# Designing a minibinder against a Chloroflexota ADP-ribose pyrophosphatase

A lone tyrosine, set on a strand with acidic residues nearby, marks the binding site on this ADP-ribose pyrophosphatase from Chloroflexota. All structures and binding outcomes here came from prediction, not measurement.

Target sequence: MNLNPGSIRFCPLCGAPIDQALKFGKMRPYCDQCHYIHFEDPKVAVAVFVEDQGKILLVKRANDPEKGKWALPAGYVDRGEAPAAAAIRETEEETGLIVTISHLIDVLFDSGNIVILYGAAVQGGALCARDDAEEACWFTAAELPPLAFRSTQILVERWQQR

The starting binder, a helical protein of 92 residues: GIREAIAGMSREEVLRRLDAFAERVRRLADRARRGEVDAPYFARKLRKIEHDLVAVYGDDFEGAFSEEAERDPAVAVRSMRVVERMVREALQ

Folding the sequences together gives this model.
Amino acid sequence: MNLNPGSIRFCPLCGAPIDQALKFGKMRPYCDQCHYIHFEDPKVAVAVFVEDQGKILLVKRANDPEKGKWALPAGYVDRGEAPAAAAIRETEEETGLIVTISHLIDVLFDSGNIVILYGAAVQGGALCARDDAEEACWFTAAELPPLAFRSTQILVERWQQR
Amino acid sequence: GIREAIAGMSREEVLRRLDAFAERVRRLADRARRGEVDAPYFARKLRKIEHDLVAVYGDDFEGAFSEEAERDPAVAVRSMRVVERMVREALQ
Repeated sequence: MNLNPGSIRFCPLCGAPIDQALKFGKMRPYCDQCHYIHFEDPKVAVAVFVEDQGKILLVKRANDPEKGKWALPAGYVDRGEAPAAAAIRETEEETGLIVTISHLIDVLFDSGNIVILYGAAVQGGALCARDDAEEACWFTAAELPPLAFRSTQILVERWQQR
Repeated sequence: GIREAIAGMSREEVLRRLDAFAERVRRLADRARRGEVDAPYFARKLRKIEHDLVAVYGDDFEGAFSEEAERDPAVAVRSMRVVERMVREALQ
């Protein structure tokens, strides 16, 4: 019986029933007929640290989990999308600001996901909370609101120490 | 599972959050039907709702929205009704 959500039952290449086998260090769905190996991919998210004039950009979450708390602009990377492109897109969608990515800050594991943390600089746009953000604002280190997510907390703590 | 994920929440909080998720799906579906969002945007936001459902109610909701749901707002709404039923069953 299929005990894992998202586990495939039939080979997508040849249609034969699929079984489990030790492949690349773990038990994975494997087709004995055509030798297809099914890899379950982790979710990949981006979070974007935008600093300007000694302040950082945060968005107030409109939805659960952690509704009402503030986080870095963030979202999932789409299939076929470069992570840096996702970071730029999510920042614009949530805040109205157009940014360029300046550097990679870190890659974290958070709640079962890979989170890529980028530093970015404002290039244009006008600040306007949109989409999944209830509010979008700039904050000094002294005036931080309640923060969501471990990745936001980690990066803000690092920023406060500089 | 669902029961483990909700063990620290009151019945009222579980249901309040569930209603909020259903409203998110309904609003997204309505925007798609009205042509206010394109297909890639609809699919992306539906996947985000799924990930948030998993974060709140647990891993049983991985895959709650199929590829068909990502292309068809009516299917997405029906899938959300299944999610609601599963959560309500876990509250018994």

Mutations always refer to the binder. Each variant was built on the running best and compared with it.

1. A55G/G63D changed an alanine in helix 3 that rested against target Pro65, and a loop glycine with no steady contact. Predicted affinity improved over the starting design, and both mutations were carried forward. Gly55 only grazed the proline, while Asp63 lay near the like-charged target Glu40. Neither explains the gain, but the pose shifted, bringing binder Arg44 and Arg47 against target Tyr76 and pairing Arg44 with target Glu90.

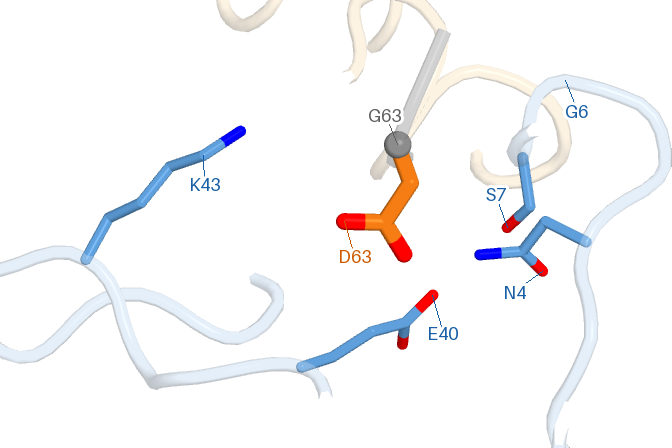
G63D near target Asn4, Gly6, Ser7, Glu40 and Lys43, with the old binder laid onto the new pose, the old side chain gray, the new one orange and target residues blue. In every panel, a dashed line is a polar contact in that particular model; the text counts only contacts that most of the models share.

2. K48L/A64V/E70I replaced a lysine in helix 3 that lay against target Tyr76, hydrogen-bonded to the Ala74 backbone and paired with Glu90, Glu94 and Asp132. Binder Ala64 had made a backbone hydrogen bond with target Gly6, and binder Glu70 had brushed target Lys43. In a word, the prediction was worse, and by far. No reliable pose emerged. Putting leucine among acids was the likeliest cause, though the mutations were not separated.

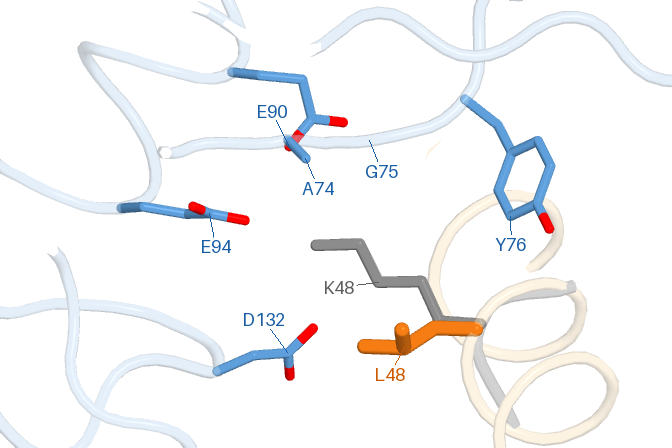
K48L laid onto the earlier pose, with target Ala74, Gly75, Tyr76, Glu90, Glu94 and Asp132.

3. R47W/K48H/G55V changed the same lysine, the arginine lying against target Lys43 and Tyr76, and the glycine beside target Pro65. The modelled hold became much looser. Trp47 kept the arginine's contacts and added a backbone hydrogen bond with Tyr76, and Val55 met the proline. His48, however, kept only the tyrosine contact. Shorter and mostly uncharged, it probably could not stand in for lysine among the acids.

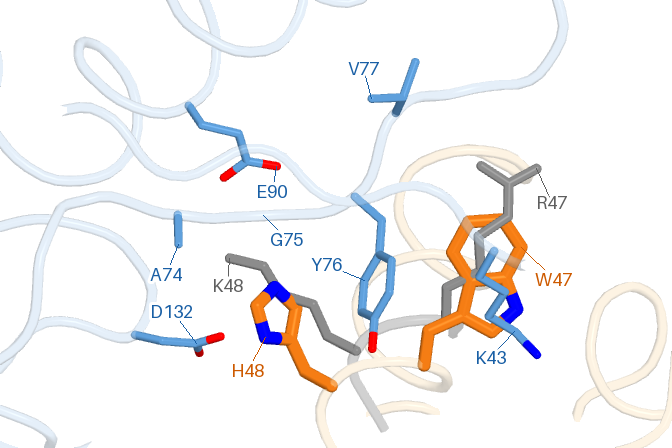
K48H and R47W with target Lys43, Ala74, Gly75, Tyr76, Val77, Glu90 and Asp132.

4. R47I/E70Y again replaced the arginine against target Lys43 and Tyr76, along with the glutamate at the edge of Lys43. Predicted affinity fell sharply versus the running best. Both new residues kept the old contacts, so these offered little explanation. Elsewhere, binder Arg44 left Tyr76 and binder Ala64 lost its bond to target Gly6, suggesting a less favorable seating.

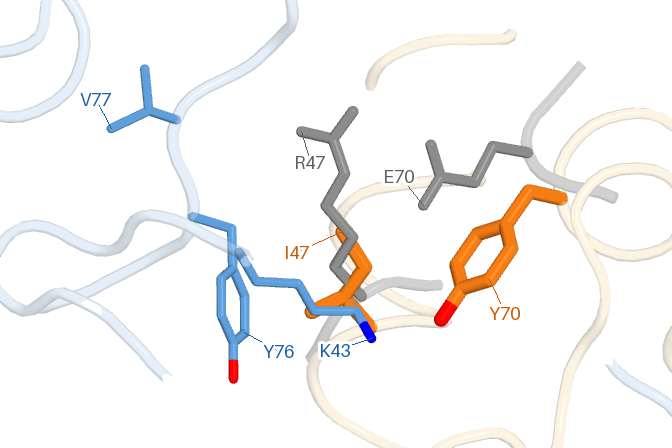
R47I and E70Y with target Lys43, Tyr76 and Val77.

5. D52K reversed the charge of an aspartate in helix 3 that formed a salt bridge with target Arg61 and lay against Asp64 and Pro65. The computed verdict was far worse. The binder could no longer be placed with confidence, presumably because attraction to Arg61 had become repulsion.

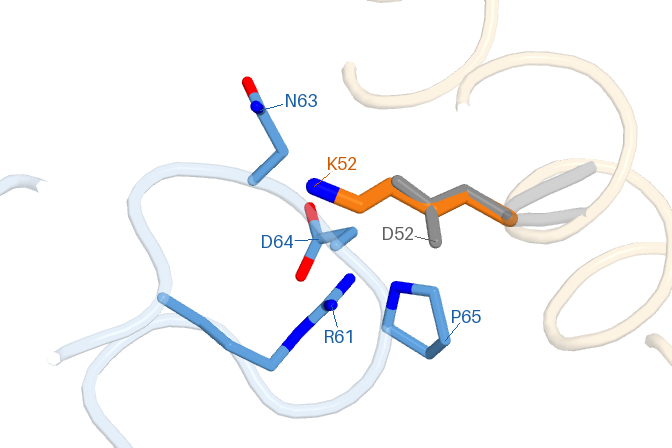
D52K laid onto the earlier pose, with target Arg61, Asn63, Asp64 and Pro65.

6. F21N/R44Q/D63V changed a phenylalanine grazing target Asp64, the aspartate near target Glu40, and an arginine in helix 3. That arginine had lain against target Tyr76, Asp78 and Arg89 and formed salt bridges with Asp78, Glu90 and Glu93. The predicted grip loosened greatly. No dependable pose remained. Neutral glutamine cannot make salt bridges, a plausible cause, although the other mutations may have contributed.

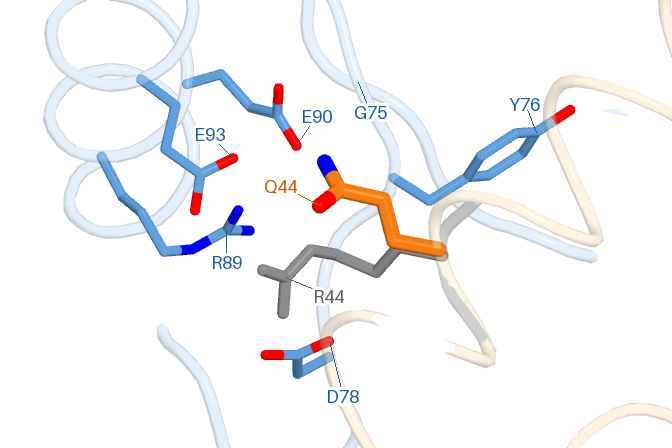
R44Q laid onto the earlier pose, with target Gly75, Tyr76, Asp78, Arg89, Glu90 and Glu93.

7. R24Q/R47M/F65L replaced the arginine against target Asn63, the arginine against Lys43 and Tyr76, and a loop phenylalanine skimming target Gly6. Expected affinity dropped far below that of the running best. The model found no convincing placement, leaving no contacts from which to assign blame.

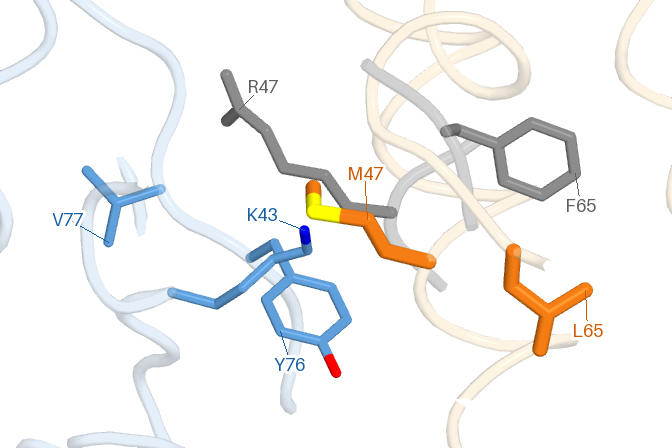
R47M and F65L with target Lys43, Tyr76 and Val77.

8. Y41Q removed a tyrosine in helix 3 that touched and hydrogen-bonded to target Asp131. The prediction was essentially neutral, and the mutation was not kept. Gln41 made only glancing contact with target Glu93, so the tyrosine's bond appeared dispensable.

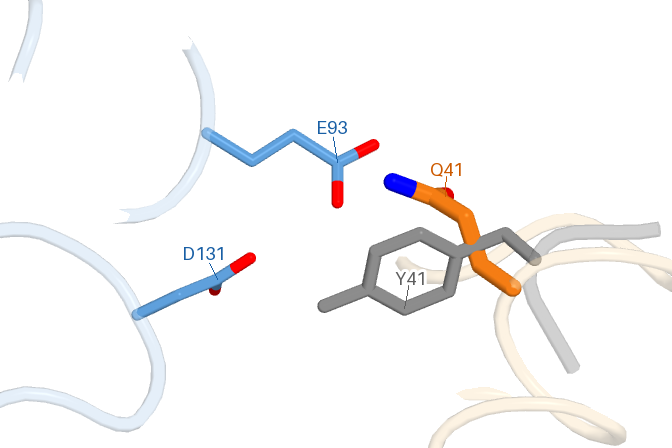
Y41Q with target Glu93 and Asp131.

9. R17K exchanged an arginine in helix 2 that lay against target Asp64 in a salt bridge. The modelled hold was neither appreciably tighter nor looser, and the running best stood. Lysine preserved both contact and bridge, suggesting that either positive side chain would serve.

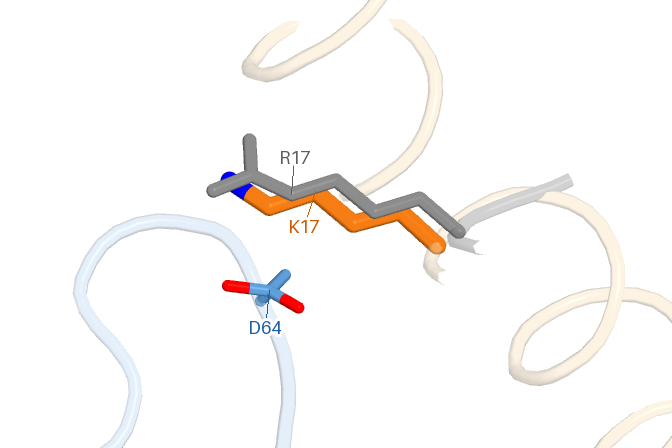
R17K with target Asp64.

10. A43R/R47M/S79E changed the arginine against target Lys43 and Tyr76, plus an alanine in helix 3 and a serine in helix 5 that had no steady contacts. Predicted affinity rose, and this became the running best. Met47 kept the arginine's contacts, Arg43 brushed target Val77, and Glu79 brushed Pro5 and Gly6. Methionine may suit the tyrosine ring while removing a positive charge beside Lys43. It had also been in variant 7, however, and no single mutation could take the credit.

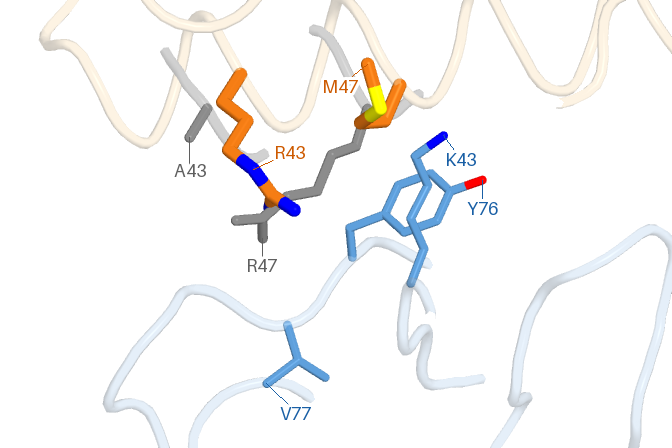
R47M and A43R with target Lys43, Tyr76 and Val77.

11. K48E/E50N/F65E changed the lysine among the target's acids, a glutamate paired with target Lys43, and the phenylalanine near target Gly6. The prediction came out worse. Glu48 still touched Tyr76 but faced like charges in Glu90 and Asp132. Asn50 lost the bridge to Lys43, which Glu65 took over. Repulsion at position 48 probably contributed, though the decline was smaller than in the earlier variants that replaced this lysine.

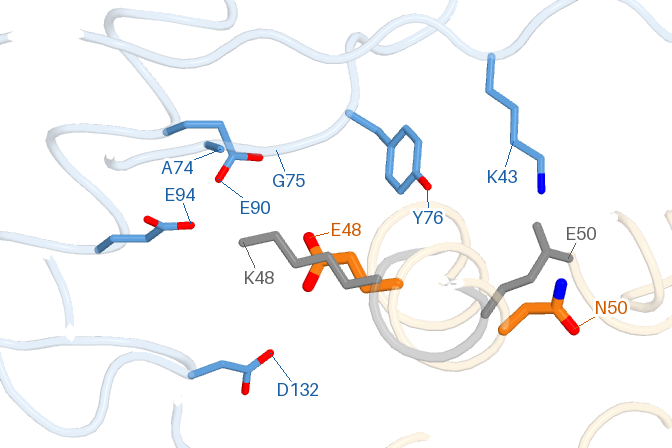
K48E and E50N with target Lys43, Ala74, Gly75, Tyr76, Glu90, Glu94 and Asp132.

12. R24A/R43H replaced the arginines touching target Asn63 and, lightly, Val77. The computed hold loosened. Neither new residue made steady contact, and binder Val83 came away from target Pro5. Long side chains may help at these margins, or their charge may suit the acidic site.

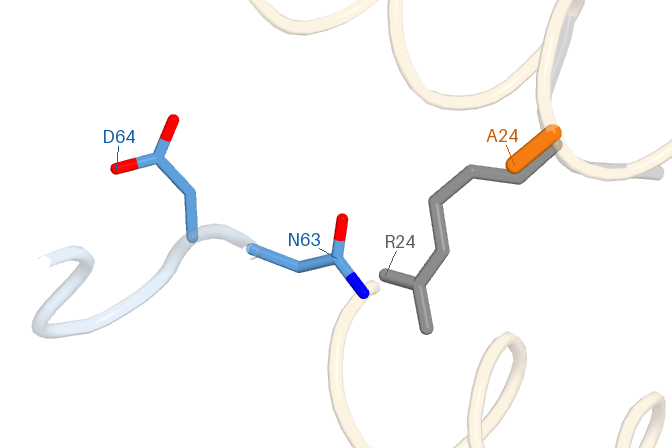
R24A with target Asn63 and Asp64.

13. R44T changed only the arginine that lay against target Tyr76 and bridged to Asp78, Glu90 and Glu93. Predicted affinity diminished steeply. No trustworthy pose was found. Threonine lacks both reach and charge, and this isolated change supported the suspicion that losing Arg44 had hurt variant 6.

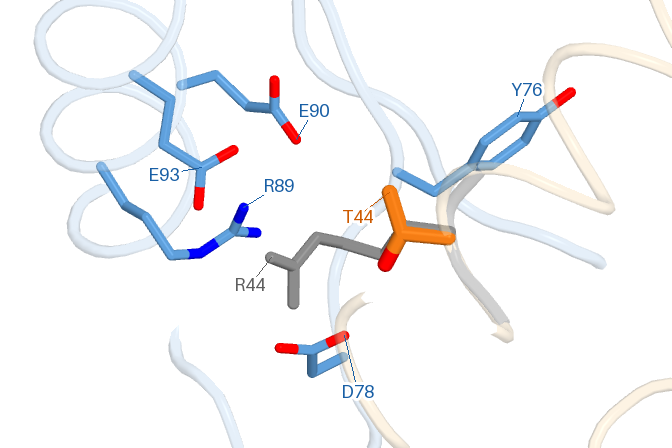
R44T laid onto the earlier pose, with target Tyr76, Asp78, Arg89, Glu90 and Glu93.

14. K45R/V56Y changed two residues in helix 3, a lysine paired with target Asp131 and Asp132 and a valine against target Asp64 and Pro65. The modelled result was much worse. Arg45 retained Asp132 but lost Asp131, Tyr56 touched only Pro65, and binder Asp52 lost contact with Asp64. Despite added backbone hydrogen bonds elsewhere, binder Arg24 now sat near the like-charged target Arg61. The bulkier side chains may have unsettled the fit.

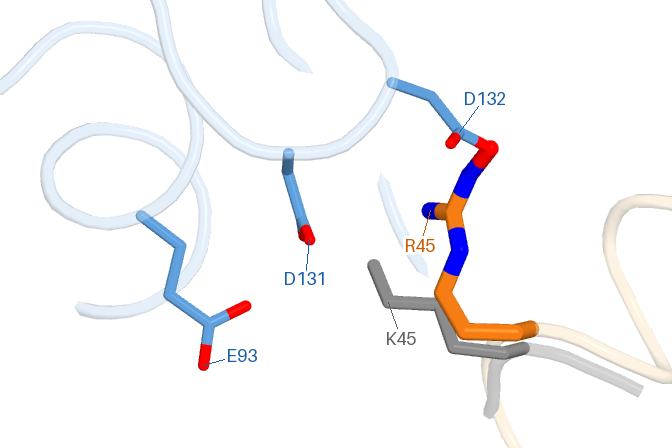
K45R with target Glu93, Asp131 and Asp132.

15. M86R replaced a methionine in helix 5 that rested on target Pro5. The predicted hold tightened, and the mutation was kept. Arg86 itself only skimmed target Leu3 and Asn4, but its surroundings rearranged. Binder Val82 and Val83 left Pro5, Asp63 met target Gly6, Ser66 moved from Gly6 to target Arg9, and Glu67 formed a backbone hydrogen bond with target Ser7. The benefit was probably indirect, through a better seating of the target's N-terminal loop.

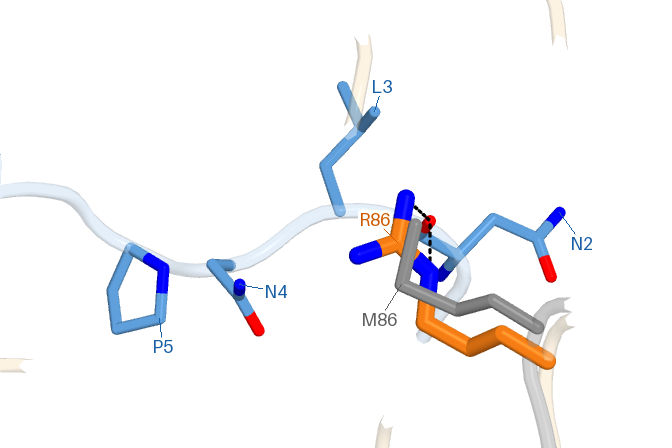
M86R with target Asn2, Leu3, Asn4 and Pro5.

Variant 15 was the best design overall, carrying A43R/R47M/A55G/G63D/S79E/M86R. Its interface was modelled with confidence, and its predicted binding was far better than the starting design's.

Final sequence: GIREAIAGMSREEVLRRLDAFAERVRRLADRARRGEVDAPYFRRKLMKIEHDLVGVYGDDFEDAFSEEAERDPAVAVREMRVVERRVREALQ

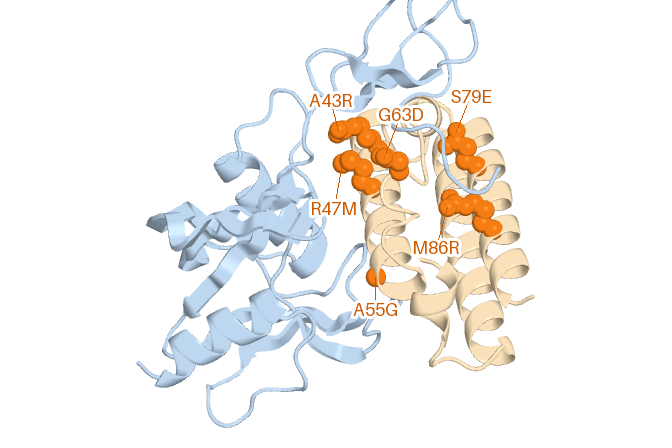
The final complex, with the target pale blue, the binder pale orange and side chains that differ from the start as orange spheres.

For this target, the predictions favor a helix that matches the charges around Tyr76. Binder Arg44 reaches target Asp78, Glu90 and Glu93, and binder Asp52 pairs with target Arg61. These have the clearest support, since replacing either alone abolished a reliable pose. Lysines at binder positions 48 and 45, facing target Glu94, Asp131 and Asp132, also appear preferred, though they were only changed in combination. Methionine fits at position 47 against Tyr76, a glutamate at 50 pairs with target Lys43, and a compact valine at 56 suits target Asp64 and Pro65. Position 17 accepts arginine or lysine, and position 41 tolerates glutamine.

Along the target's N-terminal loop, the predictions favor arginine over methionine at binder position 86. In the final model, binder Asp63, Glu67 and Glu68 hydrogen-bonded along that loop, and Glu79 paired with target Arg9. The changes to avoid are neutralizing or reversing the central charges and, less certainly, adding bulk at positions 45 and 56 or shortening the arginines at 24 and 43.